# Editing a minibinder against a phosphohydrolase

Target phosphohydrolase: MSIFITHGNRLIDFANPQNSDIHIDDIIHHLARIPRFGGGLDRHYSVLDHSVYAAMIAKSYLKADDETVFAVLMHDAQEAYLGDVPTPLKNLLPEYKLIEREFERVIQNQFGIKMTDKMQELVKTADLLALKAEKQAFINTPPELEVHWNFLYGLYSVPVSPEDWCDDSRRQFKNAFNYYNKTLNLGLEEIK

Starting binder: MSPEEERTMLRILLRSQVAEIEPEGSLPPEIYEEQRPALEAYVKDPNTDPEIAEFSRKILASR

Here is the predicted structure of the unmutated complex.
């Protein structure tokens, strides 16, 4: 049995994710302390910051429905337990990807997220738009390496920078979570 | 990348550009002119994914 103990003293079972004591307070705490880009930026920018920023994009720029915006807000919640592992490394780790997919499923079920193919595509769209804005705000790529960002070419350059939008991302996330919990009638415990 | 993954990425790209045009009013001219022949081809081809064709028409009409 592969057990991990969270900040809130809750047990996570990596071998049996469905048996894990998943709680939104731990998700918020852990995501706020996990740096985006492996800690490579010259400033603090967390997975929690990214989550609130991507949700804002989905709501305000993609005009996504409430279910989709909530799915965007929560789309990286499994990283609270698994860390933010870059995709090129995950591609070399098929067992990790299987465990990640199981945590995604357990979290979606617990928080009432009924993912459809269209919702998944909108989540991916919001995520890529956020990545482009984050690259523009925080990353100075030498010209000879810009080819590795070509997949962002032509995407919408969202006019509100993540540097400007993300203020108190713990508060922003809590407020968004409570709003969608109520609006979608999910019946979840409110975050105090 | 599989043909379906390529269509998904194209749909994402064009959707984001439509979202930019509708509130902002314009796409950067160099991006528009670079894409314009492909957009015209997507609209003309009856086998084009319906959303790709719809987004292409909206982008073309923005000029």
């Amino acid at each position: 049995m592969s057990i991990f103990i969270t900040h809130g003293n809750r047990l996570i079972d990596f071998a049996n994710p469905q048996n894990s004591d998943i709680h939104i307070d731990d998700i918020i705490h852990h995501l706020a302390r996990i740096p985006r880009f492996g800690g490579g930026l010259d400033r603090h920018y967390s997975v929690l910051d990214h989550s609130v920023y991507a949700a804002m994009i989905a709501k305000s720029y993609l005009k996504a429905d409430d279910e989709t915006v909530f799915a965007v807000l929560m789309h990286d919640a499994q990283e609270a337990y698994l860390g933010d592992v870059p995709t090129p490394l995950k591609n070399l780790l098929p067992e990790y990807k299987l465990i990640e997919r199981e945590f995604e499923r357990v979290i979606q079920n617990q928080f009432g997220i009924k993912m459809t193919d269209k919702m998944q595509e909108l989540v991916k769209t919001a995520d890529l738009l956020a990545l482009k804005a984050e690259k523009q705000a925080f990353i100075n790529t030498p010209p000879e390496l810009e080819v590795h960002w070509n997949f962002l070419y032509g995407l919408y350059s969202v006019p509100v920078s993540p540097e400007d939008w993300c203020d108190d991302s713990r508060r922003q996330f809590k407020n968004a979570f409570n709003y969608y919990n109520k609006t979608l009638n999910l019946g979840l415990e409110e975050i105090k | 990348m599989s043909p379906e993954e390529e269509r998904t990425m194209l749909r994402i790209l064009l959707r984001s550009q439509v979202a930019e045009i509708e509130p902002e009013g314009s796409l950067p001219p160099e991006i528009y002119e670079e894409q314009r022949p492909a957009l015209e081809a997507y609209v003309k081809d009856p086998n084009t994914d319906p959303e790709i064709a719809e987004f292409s028409r909206k982008i073309l009409a923005s000029r």

All structures and binding effects here are computed, not measured, and may be mistaken.

(1) The starting binder is the first template, the design a variant must beat. The edit is R to K at position 15 in helix 1, where arginine forms a salt bridge with target E121 and rests against L122. Engineered into the template, it is predicted to loosen binding sharply. The variant cannot be placed reliably on the target. Lysine keeps the charge, so arginine's reach or broad, flat tip may matter.

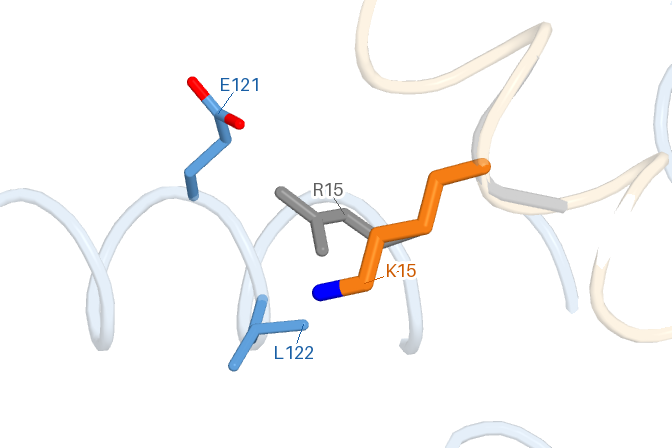
R to K at position 15, overlaid on the template's pose, with the old side chain gray, the new one orange and target E121 and L122 blue. These views use one predicted model apiece and draw its polar contacts as dashes; only those that persist from model to model count as bonds in the text.

(2) L to N at position 13 replaces a helix 1 leucine that lies against target loop residues G154 and L155. This edit strongly disfavors predicted binding. No dependable complex emerges, perhaps because the short, polar asparagine lacks the hydrocarbon surface to cover that loop.

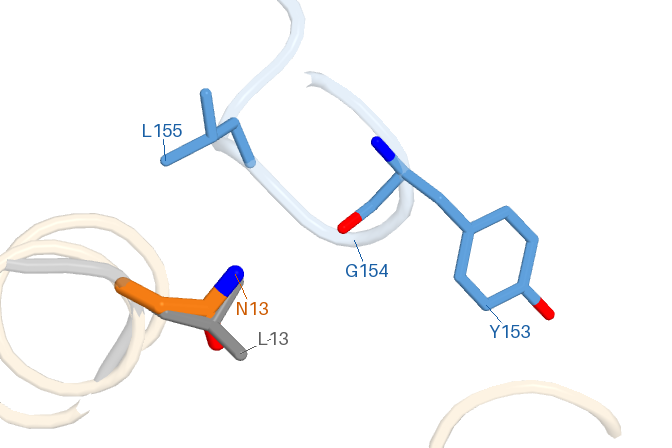
L to N at position 13, overlaid on the template's pose near target Y153, G154 and L155.

(3) R to Y at position 11 and R to Y at position 15 replace the helix 1 arginines that pair with target E121. They leave the binder's modelled hold much looser than the template's. Its placement becomes uncertain. Losing positive charge beside a glutamate is a plausible cause, though neither edit is tested alone.

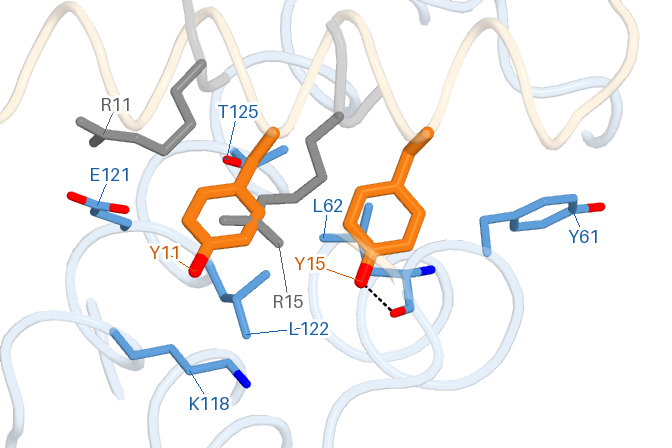
R to Y at positions 11 and 15, near target K118, E121 and L122.

(4) This variant combines R to F at position 15 with A to D at position 19. The arginine contacts target E121 and L122, while the alanine, a turn along, grazes Y61, L62 and Y156. Built into the template, the pair is expected to weaken binding greatly. No trustworthy arrangement results, which could reflect the lost arginine, a carboxylate facing nonpolar neighbors, or both.

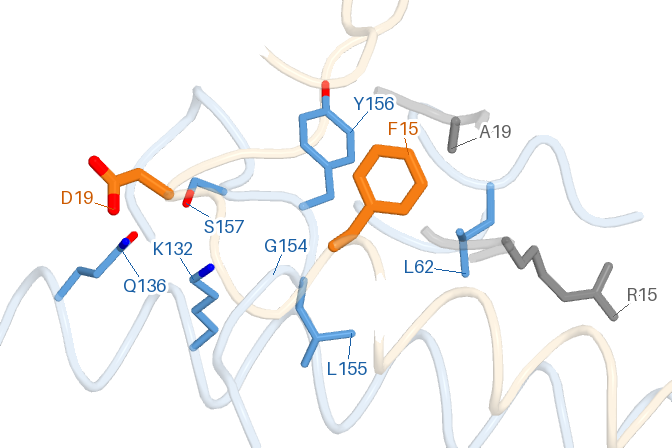
R to F at position 15 and A to D at position 19, overlaid on the template's pose near target L62 and Y156.

(5) E to N at position 51 removes a helix 3 glutamate that forms a salt bridge with target K118 and sits near the like-charged E121. The edit heavily disfavors computed binding. The binder has no clear position afterward, suggesting that negative charge helps here.

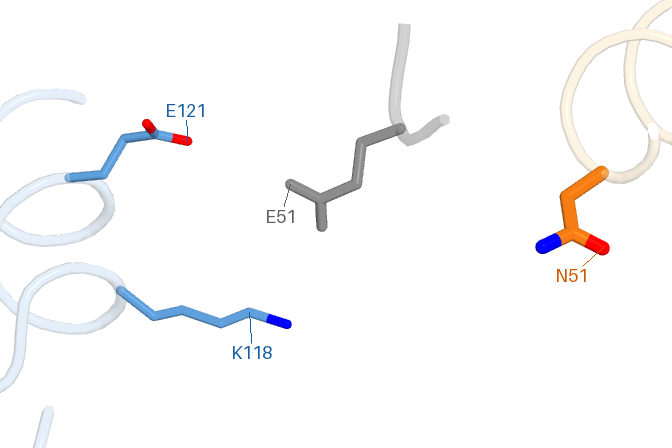
E to N at position 51, overlaid on the template's pose near target K118 and E121.

(6) T to S at position 8 and E to Q at position 20 alter helix 1 residues that lean on target E121 and Y156, respectively. Together they leave the predicted hold much tighter, and this variant becomes the template. Binder S8 hydrogen-bonds to target E121, Q20 stays against Y156, and binder I31 now meets target G154. The new hydrogen bond or the removal of a charge beside an aromatic ring could explain the gain.

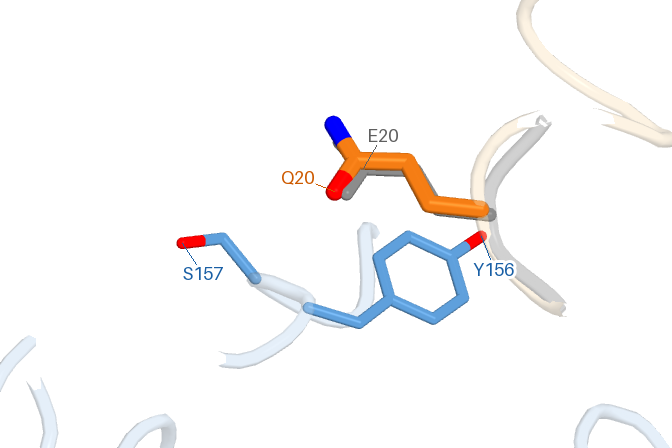
E to Q at position 20, beside target Y156 and S157.

(7) E to Q at position 34 changes a helix 2 glutamate that hydrogen-bonds to target Y153. Introduced into the template, it is predicted to loosen binding severely. The resulting complex is too uncertain to interpret. Because the side chains are similar in shape, the likely difference is that a carboxylate accepts tyrosine's hydrogen bond better than an amide does.

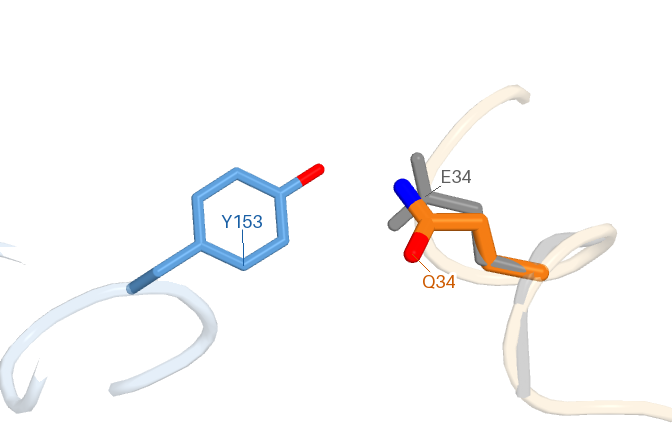
E to Q at position 34, overlaid on the template's pose beside target Y153.

(8) A to V at position 19 enlarges the alanine that brushes target Y61, L62 and Y156. This edit strongly disfavors modelled binding. The variant finds no convincing fit. Valine's branched side chain may crowd the site, and it also suits a helix less well than alanine.

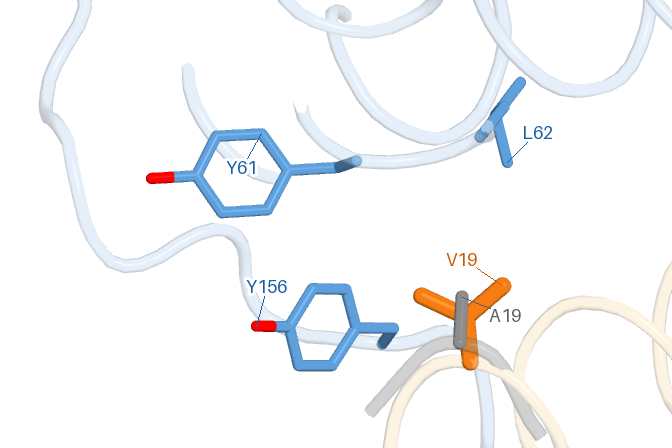
A to V at position 19, among target Y61, L62 and Y156.

(9) L to K at position 13 replaces the leucine lying against target G154 and L155. It leaves the predicted hold tighter, and the edit joins the template. Binder K13 still touches target G154. Elsewhere, binder R15 loses its salt bridge to target E121 and sits near the like-charged K118, with which binder E51 pairs again. Lysine's long hydrocarbon stem may cover the loop as asparagine could not, but the contacts do not clearly explain its advantage over leucine.

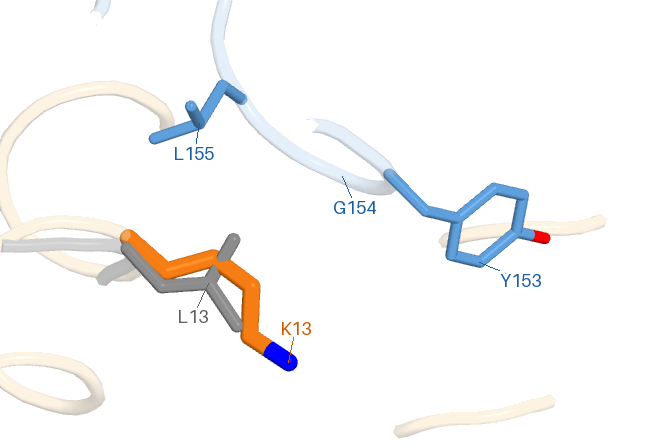
L to K at position 13, beside target Y153, G154 and L155.

(10) P to N at position 23 replaces a proline late in helix 1 that only skims target Y156. Engineered into the template, it is expected to tighten binding, and it is carried forward. Binder N23 hydrogen-bonds to target Y156 and the backbone of Y61. Binder A19 also settles against target Y156, and binder E24 against target P159. The amide probably anchors this end of the helix through bonds that proline's side chain cannot make.

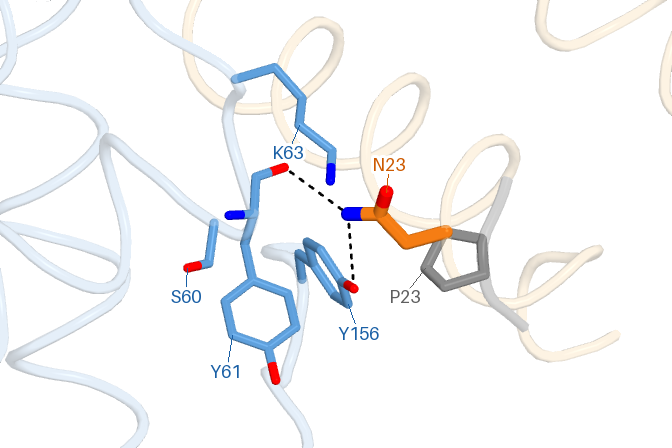
P to N at position 23, near target S60, Y61, K63 and Y156.

(11) Q to W at position 20 puts a large ring where glutamine rests on target Y156. The edit has a roughly neutral influence on predicted binding, so the template stands. Tryptophan spreads across target L155, Y156 and S157, but covering more of this loop apparently adds little.

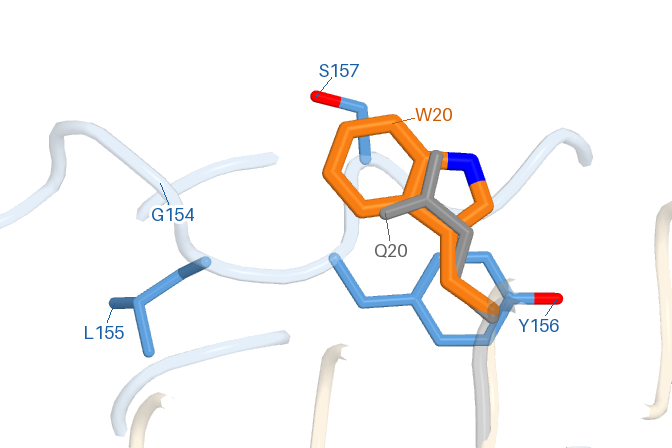
Q to W at position 20, beside target L155, Y156 and S157.

(12) E to D at position 24 and E to D at position 51 shorten two acidic side chains. Binder E24 hydrogen-bonds to target Y156 and lies against it and P159, while binder E51 pairs with target K118. The edits leave the modelled hold about as it was and are not kept. D24 retains the Y156 contacts, and D51 has no lasting partner. Given the asparagine result, charge at position 51 may matter more than the salt bridge itself.

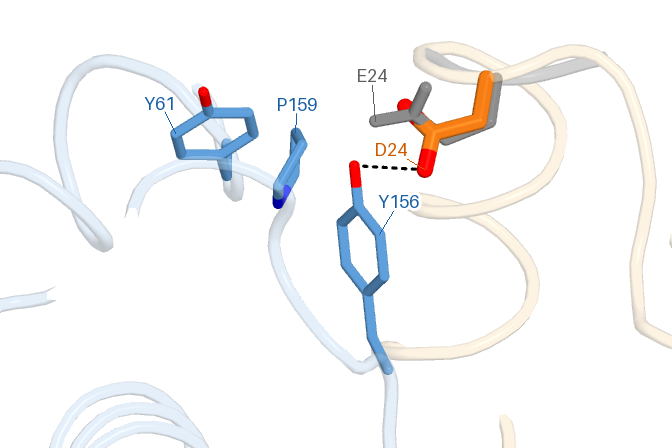
E to D at position 24, near target Y61, Y156 and P159.

(13) E to V at position 24 swaps the glutamate touching target Y156 and P159 for a nonpolar residue. Placed in the template, it is predicted to loosen binding greatly. V24 makes no stable contact, and distant binder residues S8 and I12 lose touch with target E121. Removing the hydrogen bond to Y156 may let the whole helix shift.

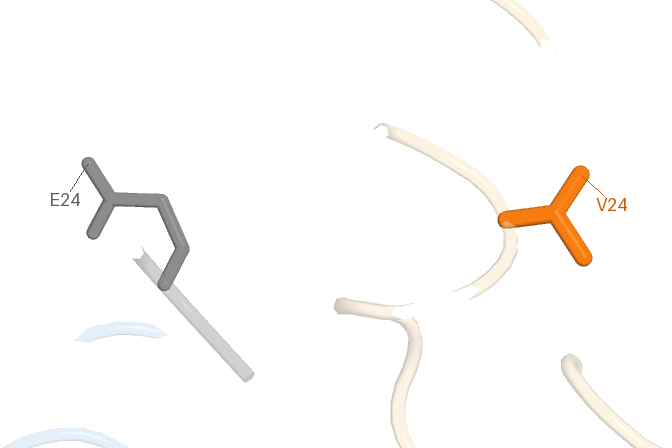
E to V at position 24, with the template binder overlaid on the variant's pose.

(14) Q to E at position 20 and N to P at position 23 restore the starting residues, replacing a glutamine against target Y156 and an asparagine bonded to Y61 and Y156. The pair disfavors computed binding. Binder E20 still meets Y156, but P23 makes no hydrogen bonds, and the contacts that A19 and E24 gained in variant 10 disappear. That reversal points to the lost asparagine, although position 20 may contribute.

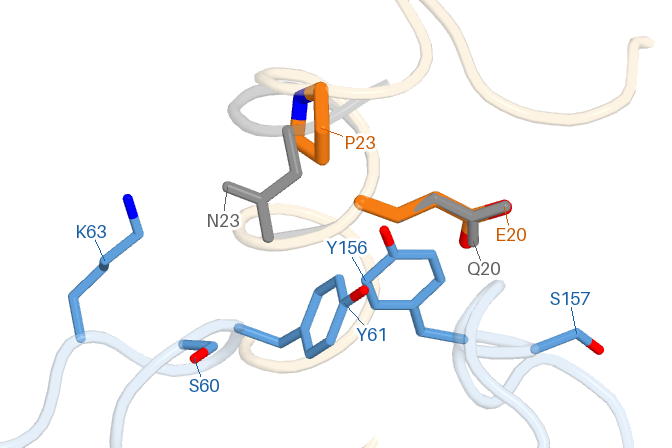
Q to E at position 20 and N to P at position 23, near target Y61, Y156 and S157.

(15) R to K at position 15 and Q to Y at position 20 change residues resting on target L122 and Y156, respectively. They leave the predicted hold far looser than the template's. Both new side chains keep those partners, but binder I31 and E34 no longer lie against target Y153. Lysine is the likelier cause, since it was harmful alone and position 20 tolerated tryptophan, but this variant does not separate the edits.

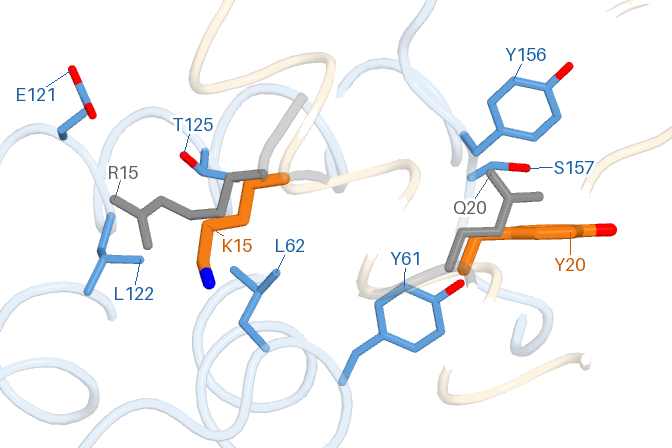
R to K at position 15 and Q to Y at position 20, near target E121, L122 and Y156.

The best design is variant 10, predicted to bind far better than the start. It carries T to S at position 8, L to K at position 13, E to Q at position 20 and P to N at position 23.

Final binder: MSPEEERSMLRIKLRSQVAQIENEGSLPPEIYEEQRPALEAYVKDPNTDPEIAEFSRKILASR

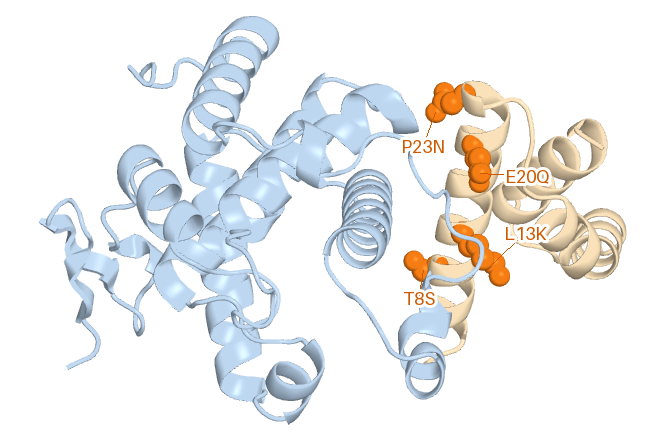
The final complex, with the target pale blue, the binder pale orange and side chains that differ from the start as orange spheres.

The predictions favor a binder whose first helix spans the target from E121 to the loop around Y156. Binder S8 and R11 give target E121 polar partners, and arginine is preferred at position 15. Binder M9 and I12 supply nonpolar contact, while S16 and Q17 hydrogen-bond to the loop's backbone, though these four were never varied.

Toward the loop, the favored binder has a long side chain, preferably lysine, at 13, a small alanine at 19, a hydrogen-bonding asparagine at 23 and an acidic residue at 24. Position 20 accepts glutamine or tryptophan, and the other helices do best with negative charge at 34 and 51. The predictions argue against replacing R15, putting a short polar residue at 13, enlarging A19, restoring proline at 23, or removing the charge at 24, 34 or 51.